Design review of a minibinder against an Aquimarina DUF922 domain-containing protein

Target sequence: MRVFAFLLFFSIQLVAQNNENSTKKRVTYSQQPKLTWESFKGFMPSNTDFAASVNTGIGFKWSYSTNQNKIDLQYEVESYVQPYFSWVDENEKDVELLKHEQLHFDITELFARKFRKRLDEYEFGRNIRKAMQKIHGDIEFERIQMQEAYDSETAHSKNEEQQLIWELKIAKLLKDFEAYSE

Starting binder, 67 residues: MSPNERIFYMKESDGEEVEVVHDKDKDIFTVSFKTPYESKTLKLNREQALEFLKKNFPDFDSGYEKL

Computed backbone of the complex, before any changes:
Amino acid sequence: MRVFAFLLFFSIQLVAQNNENSTKKRVTYSQQPKLTWESFKGFMPSNTDFAASVNTGIGFKWSYSTNQNKIDLQYEVESYVQPYFSWVDENEKDVELLKHEQLHFDITELFARKFRKRLDEYEFGRNIRKAMQKIHGDIEFERIQMQEAYDSETAHSKNEEQQLIWELKIAKLLKDFEAYSE
Amino acid sequence: MSPNERIFYMKESDGEEVEVVHDKDKDIFTVSFKTPYESKTLKLNREQALEFLKKNFPDFDSGYEKL
């Protein structure tokens, strides 16, 4: 093997190891919209005040090509849970806790639908990279703000009245954005 | 951007980010990636780029098999 092959081997090995530690399987909302306790496969931290944590996120892929002045923009947005980064205290499992974690996933899906809508409405400009970065950044900022408001107003699952208010709110918003589901 | 290029991009909430710029005229792939541990840019031929992406970013399959 030449120097280049050896260098690629080192880089591939390092990045592959990091991916294995951080890229455990994801389950998308379209594959399985409802969480069960089988969605929580991670290790519980030894010094936490919380009974559960769900790890959700948005994946964004886009491609852009030109061919003789024909522009082609393609995109894919998905919401997902990462089961191996989600955990629950086995002694605290109950229906109300699962409902709380479910709504974190529902909020993530809501913002995936909002993201698809903004991408559908995007009118081509001169700097597509900057436009995609702005749309993505705005979506993630807004998602994080709503996730934080949800936990704050429900006191991390302890305010059942607020939990119901939020459940009804998000159910309505998901229905309003149903055209942008996958 | 070049009249004969393609761009493929992925970013996830956890901060992993990959961009591939394919120069169709030279058939050269500029792979720029960012992980929690490093940030790097590589210039690769087609076979190297496909092998690298399949091994290191298996969730980045958006169109790279069409390269």

The site centred on a target strand running from Gly57 to Ser65. The binder's first strand lay alongside it, forming backbone hydrogen bonds with the target's Ile58, Phe60, Trp62 and Tyr64. Nearby, the target offered Arg26 in a loop, helical residues including Arg129 and His136, and a largely hydrophobic helix near its N-terminus.

All structures and binding effects described here came from a prediction model, not from experiments. Each step altered the baseline, meaning the best design up to that point.

Step 1. Glutamate 19 was changed to proline in the binder's second strand, where Glu19 had formed a salt bridge with the target's Arg129. The variant ranked far worse, and no reliable pose emerged. Proline lacks both the charge and a backbone NH, so it probably disturbed the strand as well as removing the ion pair.

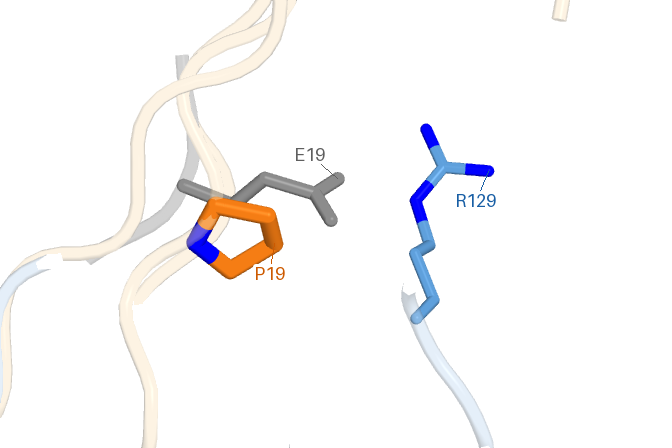
Glutamate 19 to proline near the target's Arg129, with the old side chain in gray, the new one in orange and target residues in blue. Here and below, any dashes link polar atoms that lie close in one sampled model; a bond that most other predictions lack is treated as absent in the text.

Step 2. Proline 58, in a binder loop with no consistent target contact, was changed to isoleucine. Predicted binding was stronger, and this became the baseline. Ile58 made no consistent contact either, but the binder shifted. Its Leu42 met the target's Leu8, and its Lys24 and Asn56 hydrogen-bonded to the target's Ser65 and Lys61, while Met1 and Asp59 each lost a contact. The benefit was presumably indirect, perhaps from freeing the loop of proline's backbone constraint.

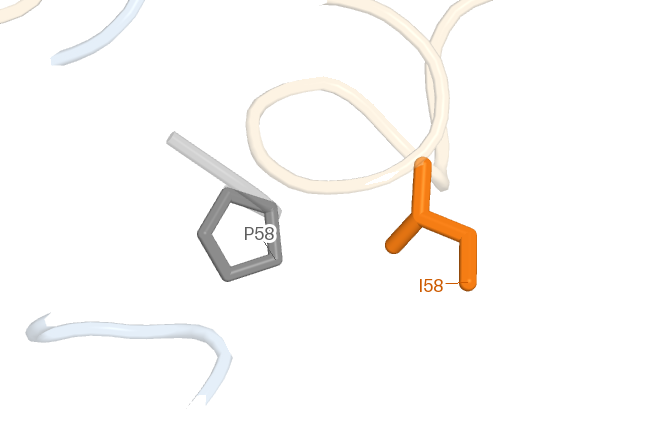
Proline 58 to isoleucine, with no target residue near enough to be drawn.

Step 3. Glycine 63 was changed to phenylalanine at a binder loop position that had no regular contact with the target. The design ranked worse. The ring rested against the target's Lys61 to Ser63 and Gln74 to Glu76, but the pose moved, and the binder's Leu42, Asn56 and Phe57 lost contacts. The new packing apparently did not repay what it displaced.

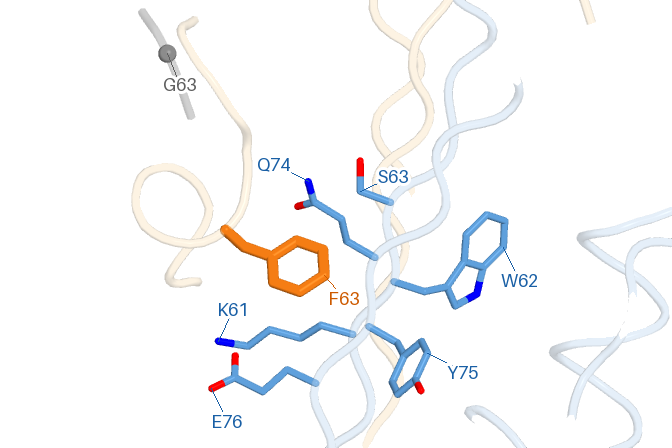
Glycine 63 to phenylalanine, with the target's Lys61 to Ser63 and Gln74 to Glu76.

Step 4. Valine 21, in the binder's second strand, only grazed the target's Arg129 and was changed to glutamine. Predicted binding was much weaker, with no dependable pose. So light a contact hardly explained the loss. Valine's branched, nonpolar side chain suits a sheet and may have supported the binder's own fold.

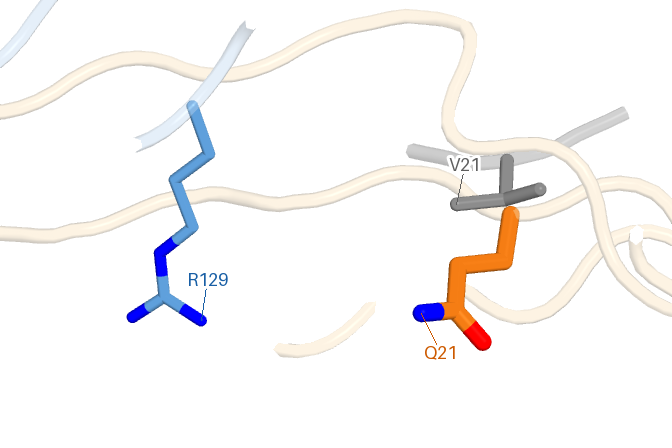
Valine 21 to glutamine, beside the target's Arg129.

Step 5. Methionine 1, which brushed the target's Gln68 from the tip of the binder, was changed to tyrosine. This ranked worse. Tyr1 found no lasting partner. As the pose shifted, the binder's Ile7 and Glu12 gained packing, but its Leu42 left the target's Leu8. These mixed effects gave no clear cause.

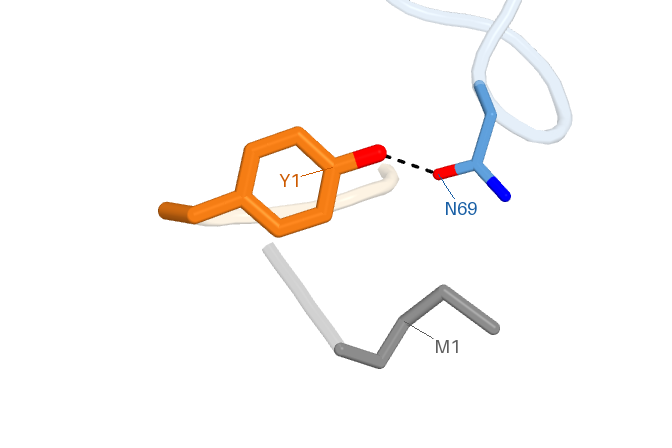
Methionine 1 to tyrosine, near the target's Asn69.

Step 6. Lysine 11 was changed to isoleucine in the binder's first strand. Lys11 had paired its backbone with the target's Phe60 and leaned on the target's His136. Predicted binding was stronger, and the change was carried forward. Ile11 kept both interactions and also packed against that phenylalanine. A branched hydrocarbon probably suited these two rings better than a flexible, charged chain, and isoleucine also favors strand geometry.

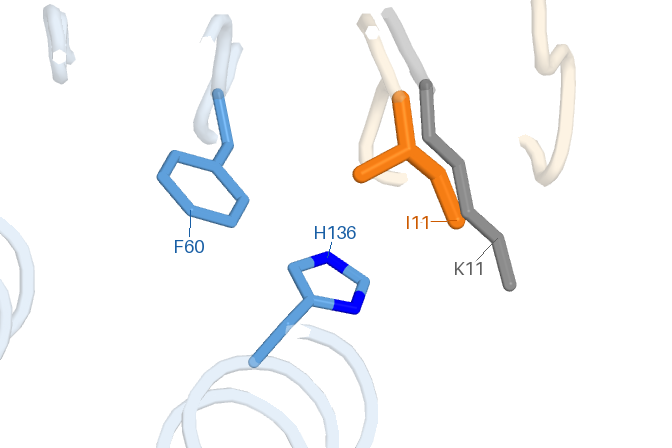
Lysine 11 to isoleucine, with the target's Phe60 and His136.

Step 7. Glycine 63, still without a stable target contact, was changed to phenylalanine on the binder that now carried Ile11. It again ranked worse. The ring reached only the target's Lys61 and Ser63. In the shifted pose, the binder's Arg6 lost its links to the target's Ser63 and Asp72, and its Asn56 again lost the bond to the target's Lys61. Both attempts suggested that this loop needed glycine's small size or flexibility.

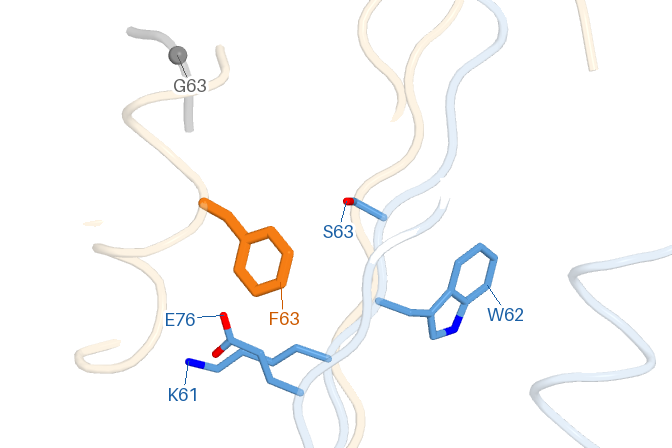
Glycine 63 to phenylalanine, with the target's Lys61, Trp62, Ser63 and Glu76.

Step 8. Phenylalanine 8, which lay against the target's Ser63 from the binder's first strand, was changed to serine. Predicted binding was far weaker, and the complex could not be placed with confidence. On this baseline, the ring may have helped hold the paired strands in position.

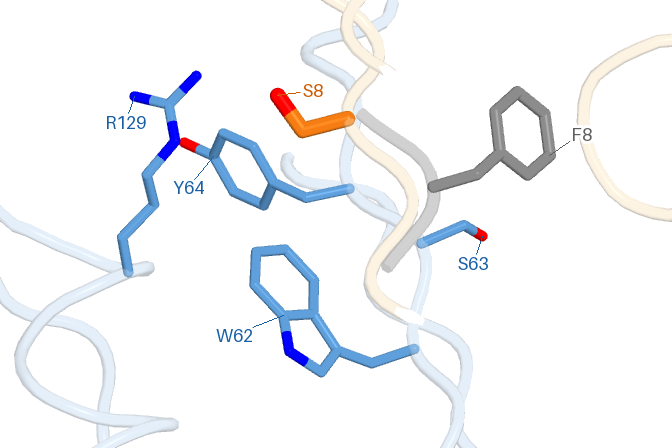
Phenylalanine 8 to serine, with the target's Trp62, Ser63, Tyr64 and Arg129.

Step 9. Phenylalanine 8 was next changed to aspartate, replacing the ring over the target's Ser63 with a short acid. The variant ranked far worse. Asp8 scarcely reached the target's Trp62 and Ser63. The binder moved, gaining packing through Ile7 but losing contacts through Arg6 and Phe57. Aspartate offers little packing surface and is a poor strand former, and either could have contributed.

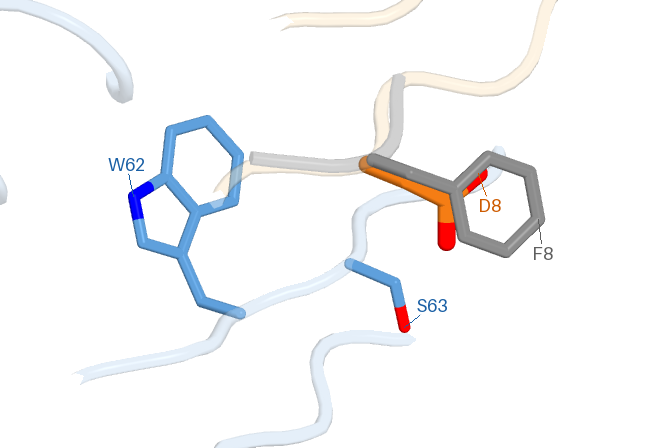
Phenylalanine 8 to aspartate, beside the target's Trp62 and Ser63.

Step 10. Phenylalanine 8 was changed to methionine, putting a flexible nonpolar chain where the ring had met the target's Ser63. Predicted binding was again much weaker, and the pose was uncertain. Hydrophobicity alone seemed insufficient on this baseline, which pointed to the ring's shape or rigidity.

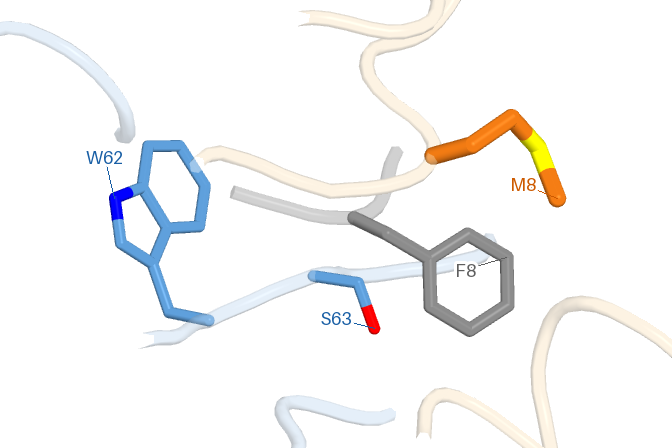
Phenylalanine 8 to methionine, beside the target's Trp62 and Ser63.

Step 11. Aspartate 61, in a binder loop, was changed to glutamate. Asp61 had made a backbone hydrogen bond to the target's Gln74. The ranking was essentially unchanged, so the baseline stayed. Glu61 held no regular contact, while the binder's Arg6 picked up a bond to the target's Gln74, plausibly an even exchange.

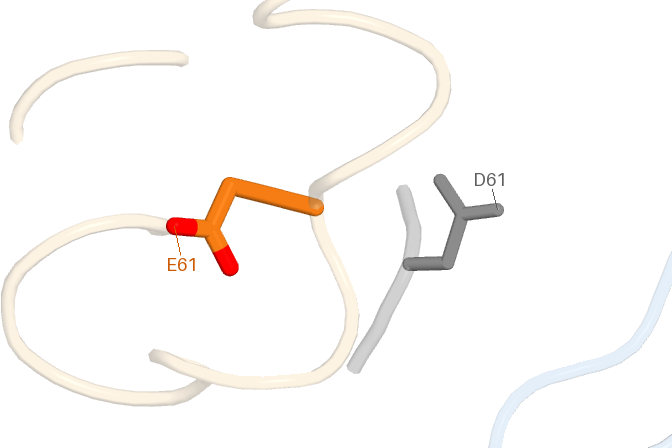
Aspartate 61 to glutamate, with no target residue close enough to show.

Step 12. Isoleucine 7 was changed to glutamate in the binder's first strand. Ile7 had packed against the target's Trp62 and paired its backbone with the target's Tyr64. The design ranked far worse. Glu7 kept the pairing and added a backbone bond to the target's Ser63, and the binder's Tyr9 reached the target's Arg129, but position 7 no longer covered the tryptophan. A carboxylate was probably a poor fit beside that aromatic surface.

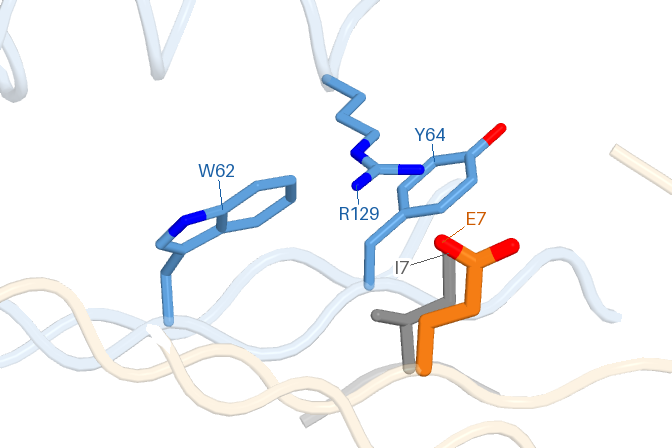
Isoleucine 7 to glutamate, with the target's Trp62, Tyr64 and Arg129.

Step 13. Tyrosine 9, which met the target's Trp62 through both backbone pairing and side-chain packing, was changed to leucine in the same binder strand. Predicted binding was far weaker, with no trustworthy pose. Leucine could in principle keep the backbone bonds, so the likelier loss was tyrosine's broad ring against the tryptophan.

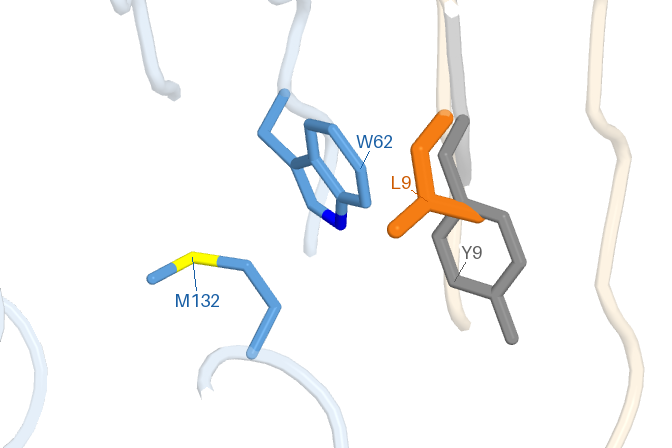
Tyrosine 9 to leucine, with the target's Trp62 and Met132.

Step 14. Phenylalanine 60 was changed to tyrosine in a binder loop. Its ring had rested across the target's Lys61 to Ser63 and Gln74 to Glu76. This ranked worse. Tyr60 had no persistent contact, and the binder's Arg6 and Lys24 lost polar interactions too. The added hydroxyl may have been too bulky or too polar for the patch.

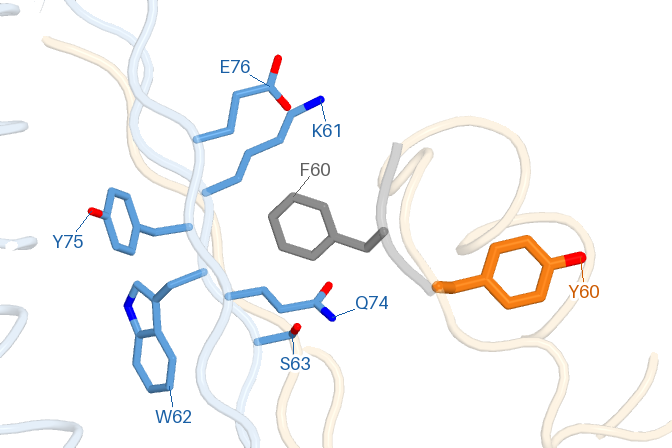
Phenylalanine 60 to tyrosine, with the target's Lys61 to Ser63 and Gln74 to Glu76.

Step 15. Glutamate 19 was changed to arginine, reversing the binder's charge at the salt bridge with the target's Arg129. Predicted binding was weaker. The two arginines sat close together and the pose shifted, with new contacts at the target's Tyr64 and Thr66 but losses at its Trp62, Ser65 and Gln74. Repulsion was a likely contributor. Together with the proline result, this suggested that the ion pair mattered.

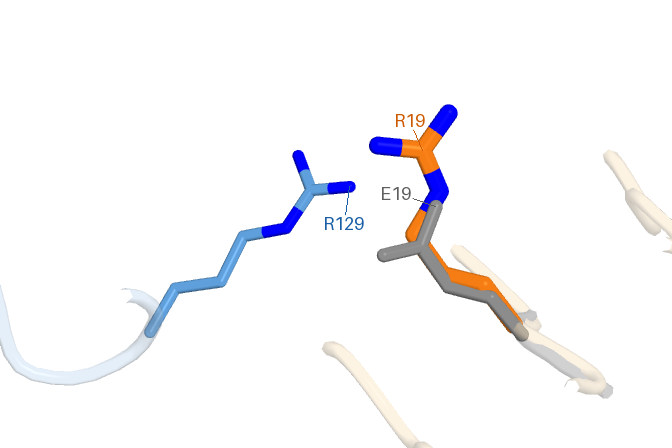
Glutamate 19 to arginine, beside the target's Arg129.

Step 16. Glutamate 12 was changed to tyrosine in the binder's first strand. Glu12 had packed and formed a salt bridge with the target's Arg26, and hydrogen-bonded to the target's Tyr80. The variant ranked better and became the baseline. Tyr12 packed against the target's Arg26, Gly59 and Tyr80. The binder's Asp14 and Glu16 took over pairing with that arginine, and its Ser13 gained a backbone bond to the target's Tyr80. The ring probably filled space over the glycine while neighboring acids satisfied the charge.

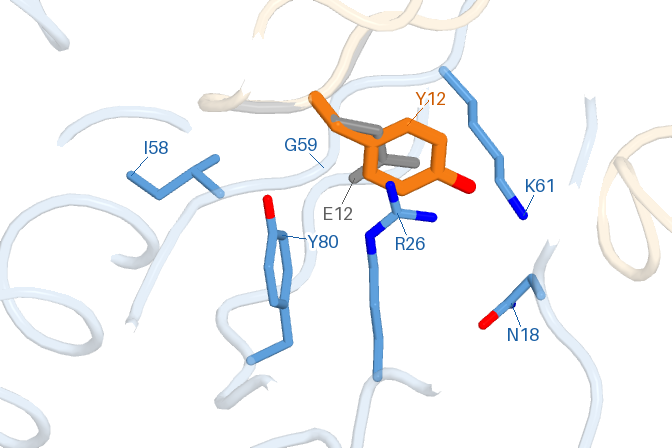
Glutamate 12 to tyrosine, with target residues including Arg26, Gly59, Lys61 and Tyr80.

Step 17. Phenylalanine 8, still lying on the target's Ser63, was changed to serine in the binder that now carried Tyr12. It ranked about the same, and Phe8 was retained. Ser8 made only glancing contact with the target's Trp62 and Ser63. The pose shifted, with the binder's Asp59 gaining bonds to the target's Arg26 and Lys61 while its Lys24, Phe33 and Leu42 lost contacts. Only Tyr12 distinguished this variant from that of step 8, so its added anchoring may have made the ring dispensable.

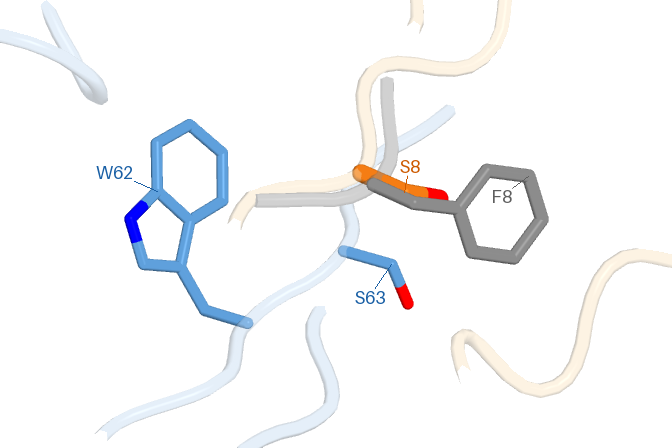
Phenylalanine 8 to serine, beside the target's Trp62 and Ser63.

Step 18. Arginine 6 was changed to threonine in the binder's first strand. Arg6 had hydrogen-bonded to the target's Ser63 and Ser65 and formed a salt bridge with its Asp72. Predicted binding was little changed, and the baseline stood. In a shifted pose, Thr6 packed against the target's Trp62 and Arg129. New contacts from the binder's Glu5, Phe8 and Glu16 may have offset those lost by its Arg6, Pro3, Lys24 and Phe33.

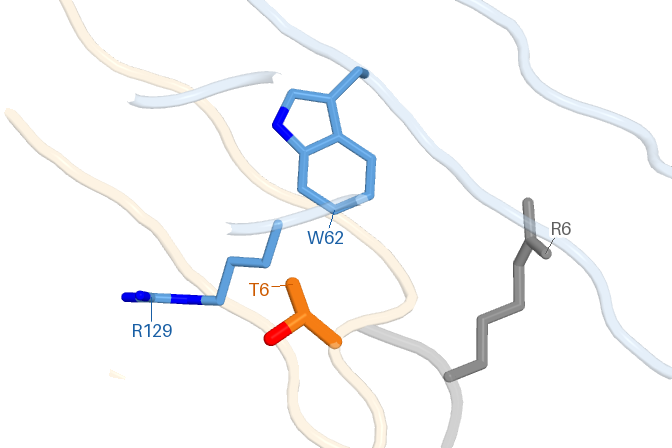
Arginine 6 to threonine, with the target's Trp62 and Arg129.

The best design was the one from step 16, combining proline 58 to isoleucine, lysine 11 to isoleucine and glutamate 12 to tyrosine. It ranked far better than the start, and its interface was predicted with confidence.

Final binder: MSPNERIFYMIYSDGEEVEVVHDKDKDIFTVSFKTPYESKTLKLNREQALEFLKKNFIDFDSGYEKL

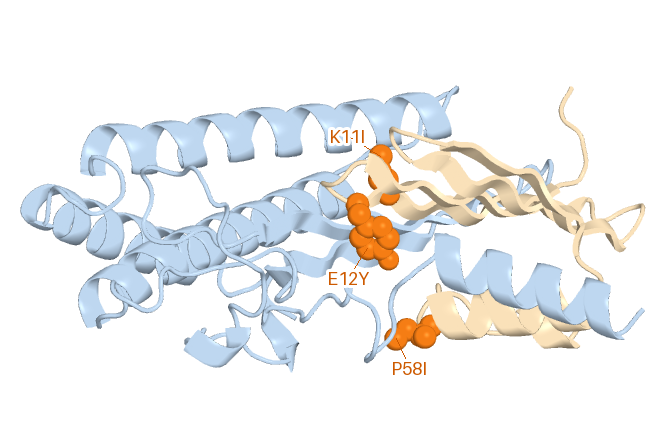
The final complex, with the target in pale blue, the binder in pale orange and side chains that differ from the start as orange spheres.

For this target, the predictions favored a binder strand paired with the target's Ile58 to Thr66 and carrying well-fitted nonpolar and aromatic side chains. That meant isoleucine at binder position 7, tyrosine at 9 against the target's Trp62, isoleucine at 11 against its Phe60 and His136, and tyrosine at 12 between its Arg26 and Tyr80. Phenylalanine was the safest choice at binder position 8, although serine was tolerated once Tyr12 was present, and position 6 accepted threonine in place of arginine.

Around that strand, the predictions favored an acid at binder position 19 for the target's Arg129, valine at 21, isoleucine over proline at 58, and phenylalanine at 60. The final model also paired the binder's Asp14 and Glu16 with the target's Arg26, bonded its Ser13 to the target's Glu140 and Arg143, and set its Phe33, Leu42, Leu44 and Phe52 against the target's N-terminal helix, though none of these was varied. The predictions argued against an acid at binder position 7, leucine at 9, proline or arginine at 19, glutamine at 21, tyrosine at 1 or 60, and a bulky ring at 63.